Side-chain substitutions in a minibinder against RraB

The target was RraB, a protein inhibitor of ribonuclease E, from the PVC group of bacteria. Its site combined an exposed β-strand edge with neighbouring helices and loops rich in acidic residues.

Target sequence: MAGNADRYTRRVNNDLPNDADGDAIRRLINDGADLARPMRIDFHIAAPNERSAETIAQAATHLGYHARTYKDSDDAWTTQCSTRTLLTYQTVIAIQAELHALAEPHDGYIDGWGSFGNHQAD

Starting binder, 76 residues: SKKYLFGFFLTAEQKFNKVVGLAVDKFTSKSEASSDPKELKKIEDDFVKALEKIEKHYEKFKKREAKGKTTTVVVQ

This is the structural model for those sequences.
Amino acid sequence: MAGNADRYTRRVNNDLPNDADGDAIRRLINDGADLARPMRIDFHIAAPNERSAETIAQAATHLGYHARTYKDSDDAWTTQCSTRTLLTYQTVIAIQAELHALAEPHDGYIDGWGSFGNHQAD
Amino acid sequence: SKKYLFGFFLTAEQKFNKVVGLAVDKFTSKSEASSDPKELKKIEDDFVKALEKIEKHYEKFKKREAKGKTTTVVVQ
């Protein structure tokens, strides 16, 4: 089982596109992430004010994300949307598109994503 | 436990390109689903407005990047 997961992860690594999302997945793999196991992935949405950030958070929660808001700096707010899933290139592309579409009516935009990796494997 | 957050850090240019790409995809998808000239004009107008907002956000991205802020941080 562990050997199959390692082969799977290496195969994914070889096939990732050479873009920002593929590079981020490669960095997680190089840090030891096991792509055959789920992990928490945090997506960030930039919003122009508190009301927009909260409205986006409520909409994301209705889609099943754990969402929270915070003031970033200056006049910037962030909605952080978290989910636990198998990390794939298609999944992060699809989620970013979904969250951006959700944010756009409120003058928000997708602002990246991150993960602690497979900390739940412990 | 001592875990590090590994963030996907887009540069200002990468964020701009991603958001422009999403706007183009939306425009393309809506335009292909319509044959109504009035609806197509609205779709175009919405696209132009989206690009104007994206440019405004890009300037904000560049400003934050110069300050070294607004990215998902790696906790050490």
């Amino acid at each position: 089982m562990a050997g199959n997961a390692d082969r799977y992860t290496r195969r994914v690594n070889n096939d990732l596109p050479n873009d920002a999302d593929g590079d981020a997945i490669r960095r997680l793999i190089n840090d030891g992430a096991d792509l055959a196991r789920p992990m928490r992935i945090d997506f960030h949405i930039a919003a122009p004010n508190e009301r927009s950030a909260e409205t986006i958070a409520q909409a994301a929660t209705h889609l099943g994300y754990h969402a929270r808001t915070y003031k970033d700096s200056d006049d910037a707010w962030t909605t952080q949307c978290s989910t636990r899933t198998l990390l794939t290139y298609q999944t992060v592309i699809a989620i970013q598109a979904e969250l951006h579409a959700l944010a756009e009516p409120h003058d928000g935009y997708i602002d990246g994503w991150g993960s602690f990796g497979n900390h739940q494997a412990d | 436990s001592k875990k590090y957050l590994f963030g996907f850090f887009l540069t200002a240019e990468q964020k701009f390109n991603k958001v422009v790409g999403l706007a183009v995809d939306k425009f393309t998808s809506k335009s292909e689903a319509s044959s109504d000239p009035k609806e197509l004009k609205k779709i175009e107008d919405d696209f132009v407005k989206a690009l104007e907002k994206i440019e405004k956000h890009y300037e904000k991205f560049k400003k934050r990047e110069a300050k070294g802020k607004t990215t998902t941080v790696v906790v050490q």

Initially, the binder's first strand paired with the target through a backbone hydrogen bond from F8 to target W113, while lysines on its two helices formed salt bridges with target D21, E104, D107 and D111. Each design was compared with the baseline, the best binder up to that point. All structures and effects on binding were computed, and none was tested experimentally.

The variant carrying F8I and K53N was predicted to bind less avidly than the baseline. Strand residue F8 had rested against target A24, and K53, in the second helix, had paired with target D107. The variant could not be placed reliably, so the cause remained unclear.

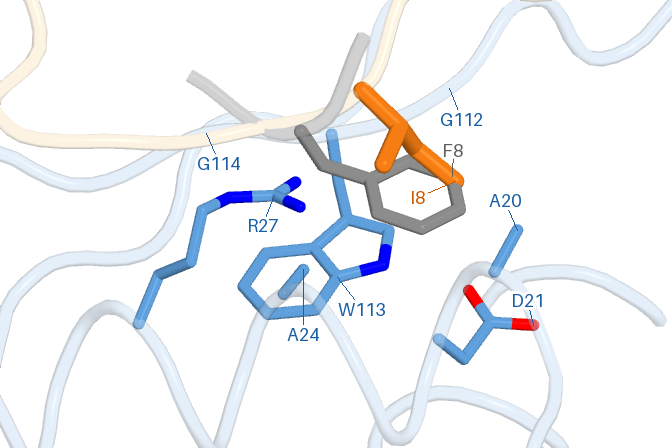
F8I (old side chain gray, new orange), with target residues including A24, R27 and W113 in blue. In every panel, a dashed line is a polar contact in that particular model; the text goes by what most predictions agree on, which may be fewer bonds.

K3V with F8K was judged likely to be detrimental to binding. Loop residue K3 had only grazed target F116. Again no dependable binding mode emerged, and although both designs replaced F8, neither isolated its effect.

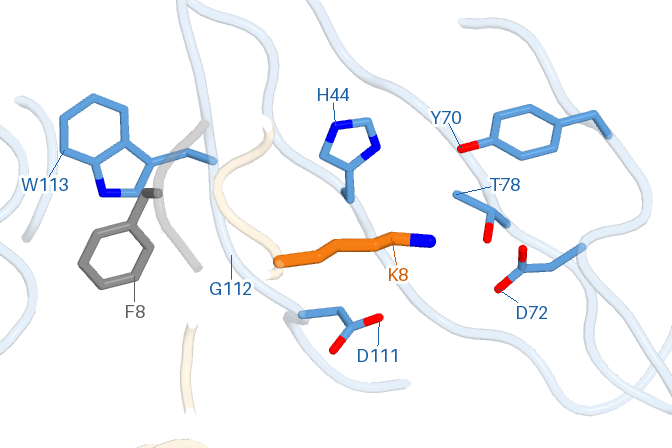
F8K laid onto the earlier design's pose, near target H44, D111 and W113.

With L10Y and L22Y, the binder was expected to grip more tightly, and this design became the baseline. In a shifted pose, loop residue Y10 kept the contact with target A20 and added hydrogen bonds to D21. In the first helix, L22 had touched target A97 and H100; the larger tyrosine also reached Q96 and I110, plausibly filling that surface better.

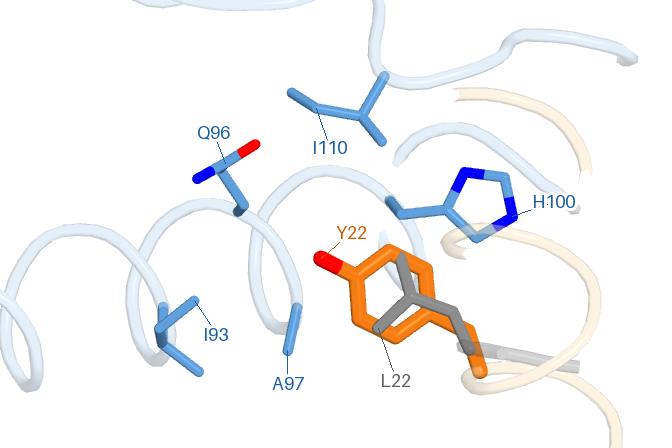
L22Y beside target Q96, A97, H100 and I110.

Together, L5M, Y22H and K26N greatly hurt predicted binding, and no credible complex was obtained. They altered the strand's contact with target F116, replaced the helix tyrosine with a smaller, more polar ring, and removed the charge that had paired with target E104. Any of these could have contributed.

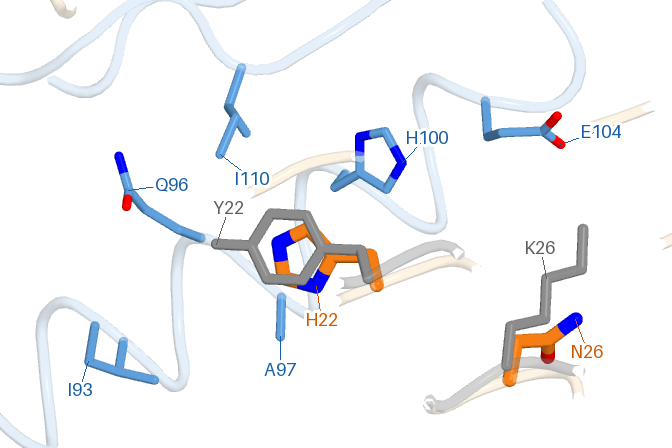
Y22H and K26N near target A97, H100 and E104.

The H57R variant was predicted to bind about as well as the baseline and was not kept. This second-helix arginine retained histidine's contact with target Y109 and added a salt bridge to D107. However, the binder shifted and its K18 left target Q96, perhaps cancelling the gain.

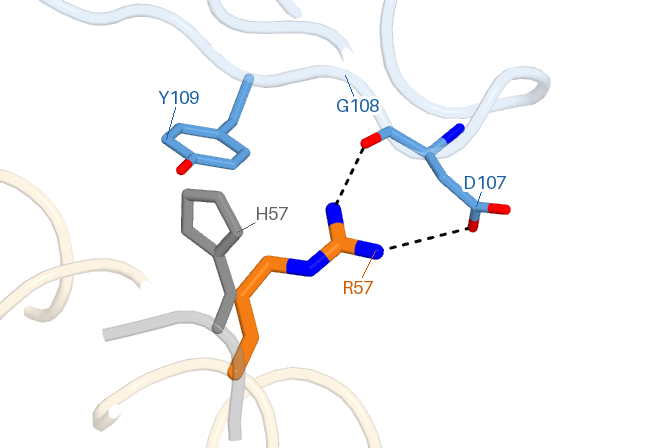
H57R beside target D107, G108 and Y109.

Combining F8R with H57R was computed to be detrimental. In the baseline, F8 only brushed target R27 and W113; R8 formed a salt bridge with target D111, while R57 simply lay against target Y109. The binder moved and its K15 lost packing against D111, possibly reflecting competition for that aspartate.

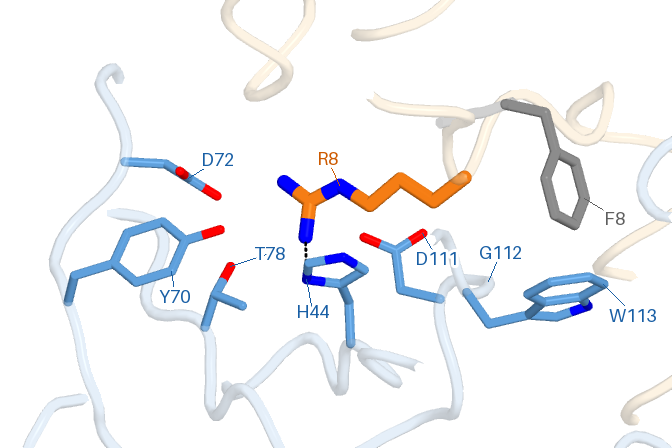
F8R near target H44, D111 and G112.

Once F6Q and K15N were made, the modelled grip loosened. On the strand, Q6 preserved the contact with target L28 and hydrogen-bonded to D31 and the S115 backbone. In the first helix, N15 exchanged a salt bridge with target D111 for a hydrogen bond to the I110 backbone. Losing a charge pair may have outweighed the new bonds, though the substitutions were not separated.

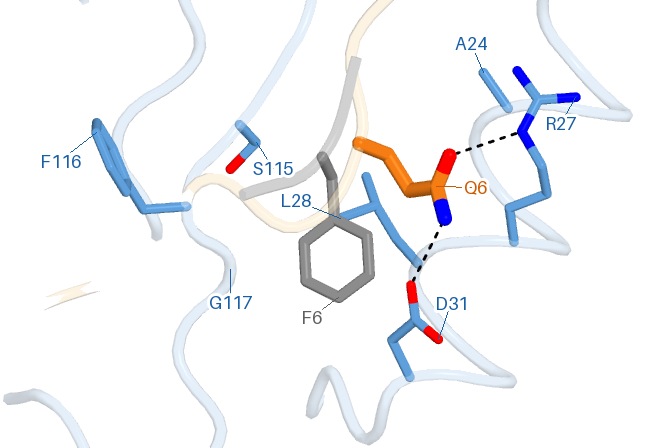
F6Q beside target L28, D31 and S115.

Evaluated alone, F8R neither helped nor hurt predicted binding and was set aside. Arginine replaced phenylalanine's light contacts with packing against target H44 and a salt bridge to D111. An aromatic ring was therefore apparently dispensable here, and two individually neutral substitutions, F8R and H57R, had been unfavourable together.

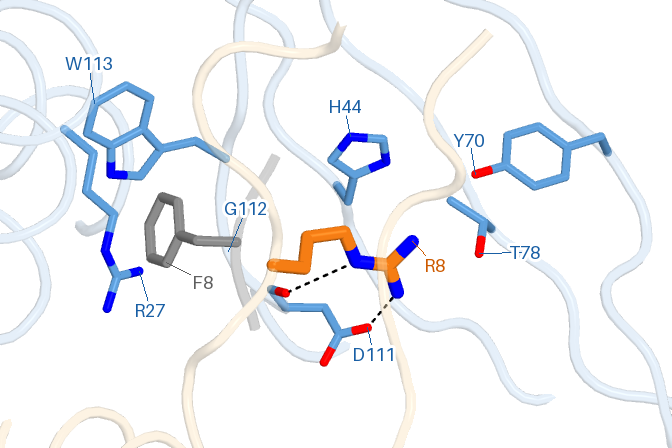
F8R among target R27, H44, D111 and W113.

The Y10N variant was expected to bind about as avidly as the baseline, which stayed unchanged. The shorter asparagine lost the hydrogen bonds to target D21 and scarcely reached A20. This tolerance suggested that L22Y had supplied most of the earlier improvement.

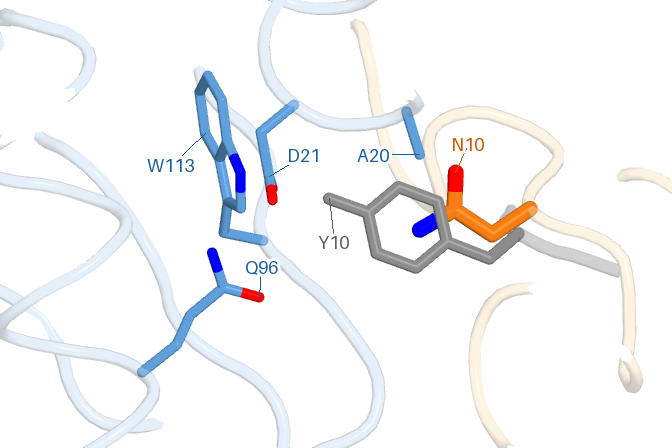
Y10N near target A20 and D21.

K2L, Y22S and K26H were, as a set, predicted to be detrimental. L2, near the binder's amino terminus, found target F116, but neither S22 nor H26 held a lasting contact. Losing both the aromatic packing and the salt bridge to target E104 probably weakened the first helix's attachment.

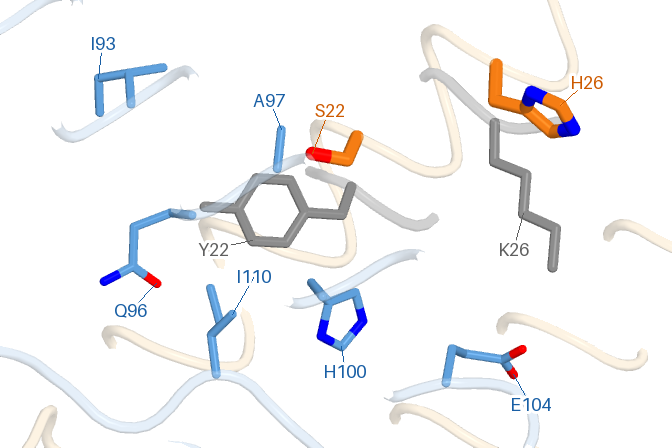
Y22S and K26H near target Q96, H100 and E104.

With L5Y alone, the binder was expected to hold the target more tightly, and the substitution was carried forward. Leucine had contacted only target F116. Tyrosine lay along target G114, S115 and F116 and hydrogen-bonded to D42 and H44, suggesting that a flat ring with a polar tip suited this surface. As the pose adjusted, binder F8 regained its backbone bond to target W113, while binder K26 lost its salt bridge.

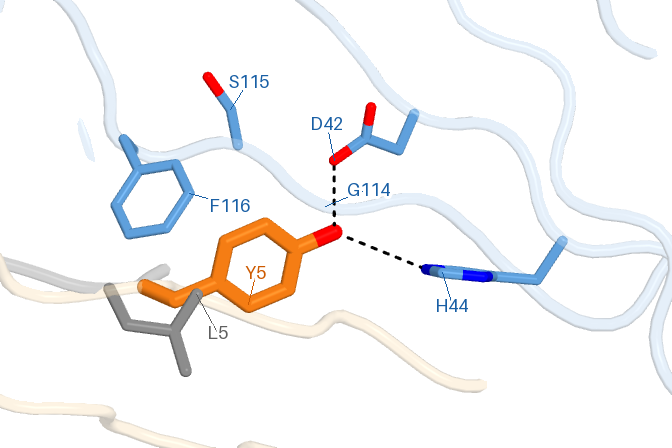
L5Y beside target D42, H44, G114, S115 and F116.

K2N with F9L made no clear difference to computed binding and was not adopted. Position 2 lost a backbone hydrogen bond to target Q120, and strand position 9 lost its packing against target H44 and D111. The return of the salt bridge from binder K26 to target E104 may have compensated.

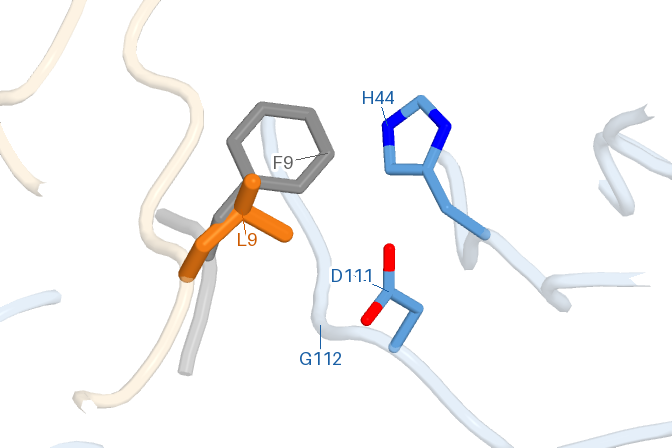
F9L near target H44, D111 and G112.

The variant with F9L, K15R and K26A was predicted to bind far less avidly. R15 still paired with target D111, K26 had had no stable partner, and F9L had just been tolerated, so the local contacts explained little. The binder did shift, however, and its F8 lost packing against target A24, R27 and L28.

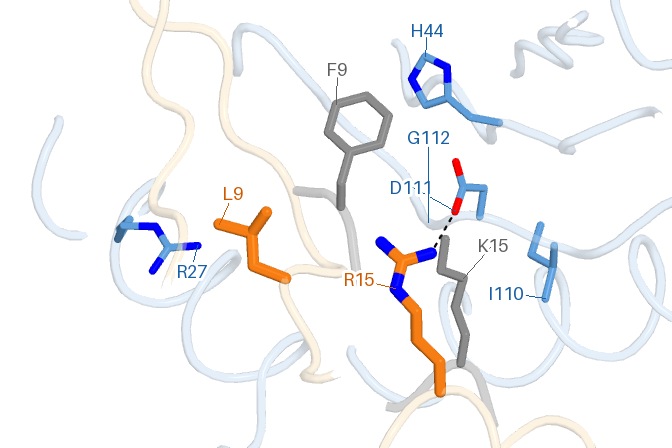
K15R and F9L near target R27, H44 and D111.

F9R, V19M and H57R were together predicted to be beneficial and formed the new baseline. R9 preserved phenylalanine's packing while adding salt bridges to target D72 and D111 and hydrogen bonds to Y70 and T78, a good chemical match for a long, positively charged side chain. R57 paired with target D107, whereas first-helix M19 touched target H100 more lightly than valine had. R9 offered the most plausible explanation but was never tested alone.

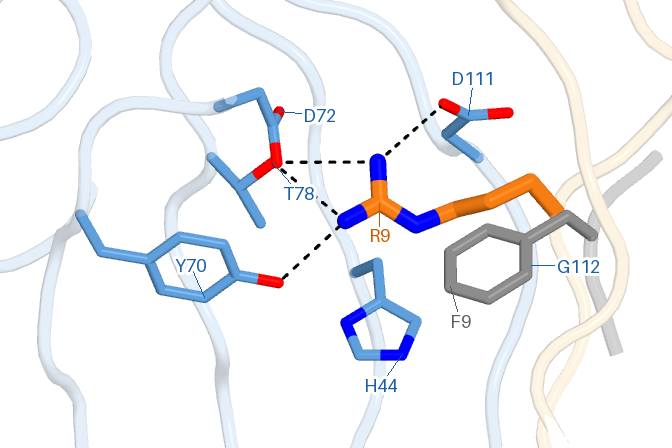
F9R among target H44, Y70, D72, T78 and D111.

After F61N, the modelled grip was tighter, and this substitution was also retained. The second-helix phenylalanine had leaned on target Y109, and asparagine hydrogen-bonded to it instead. A small polar group may have suited this position better, even though binder R57 lost its salt bridge to target D107.

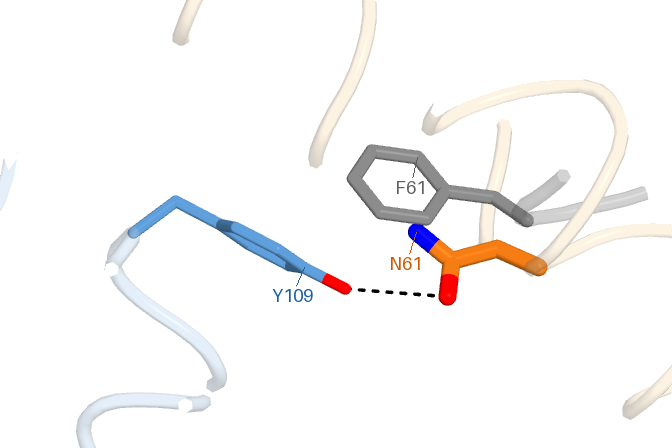
F61N beside target Y109.

Introducing F6E, G7Y and R57Q hurt predicted binding. E6 paired with target R27 but sat near the like charge of D31, and Q57 gave up the salt bridge that arginine had by then formed with target E104. On the strand, Y7 settled against target H44 and W113, possibly displacing binder R9, which lost target H44, Y70 and T78.

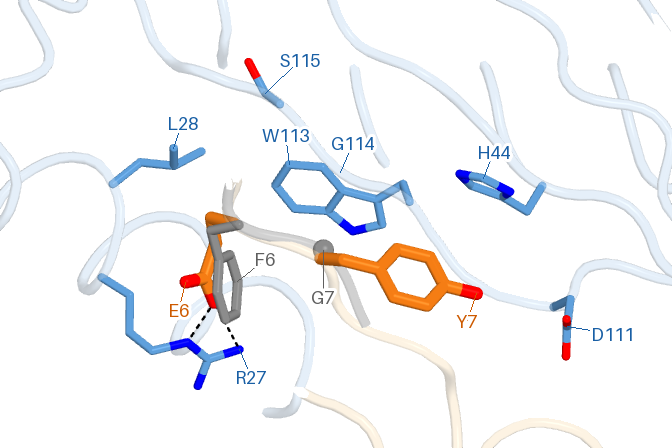
F6E and G7Y near target R27, L28, H44 and W113.

The variant combining Y5I, G7R and Y22W was expected to bind less avidly than the baseline. I5 lost the hydrogen bond to target D42 and retained only F116, while W22 kept the helix packing. R7 reached target H44 and Y70, and binder R9 again lost those partners, suggesting that bulky replacements for G7 competed for its space.

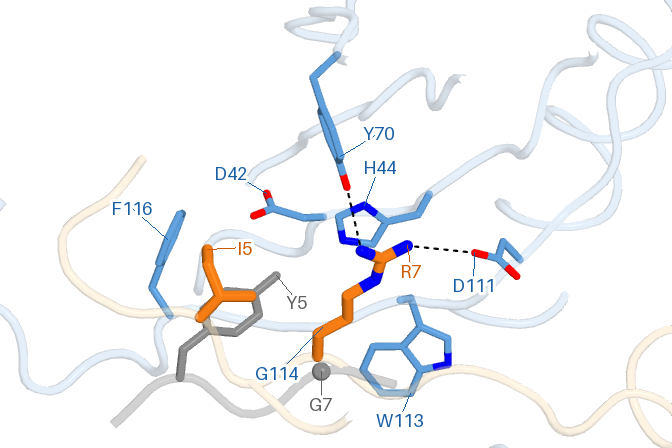
Y5I and G7R near target D42, H44, Y70 and F116.

The best design overall was the one obtained with F61N, which also carried L5Y, F9R, L10Y, V19M, L22Y and H57R. Its interface was modelled with confidence, and it was predicted to bind far better than the starting binder.

Final sequence: SKKYYFGFRYTAEQKFNKMVGYAVDKFTSKSEASSDPKELKKIEDDFVKALEKIEKRYEKNKKREAKGKTTTVVVQ

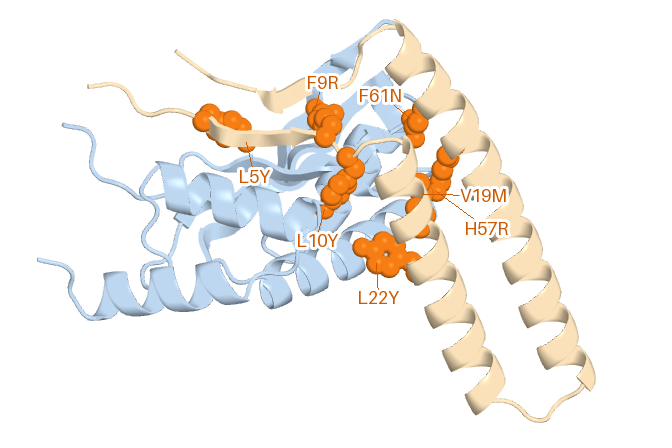
The whole final complex, with the target pale blue, the binder pale orange and side chains that differ from the start as orange spheres.

Overall, the predictions favoured a binder strand paired with the backbone of target W113 and S115. Along that strand, they favoured tyrosine at position 5 to reach target D42, a retained phenylalanine at 6, glycine at 7, and arginine at 9 to engage target D72 and D111. On the helices, the preferred arrangement had a large aromatic residue at 22 against target A97, H100 and I110, positive charges at 15, 18, 53 and 57 opposite acidic residues, and asparagine at 61 beside target Y109. Only the gains at 5 and 61 came from single substitutions, while positions 8 and 10 each tolerated a polar replacement. The changes to avoid, all inferred from combined substitutions, were adding bulk at 7, shrinking residue 22, placing polar or acidic residues at 6, and replacing K15.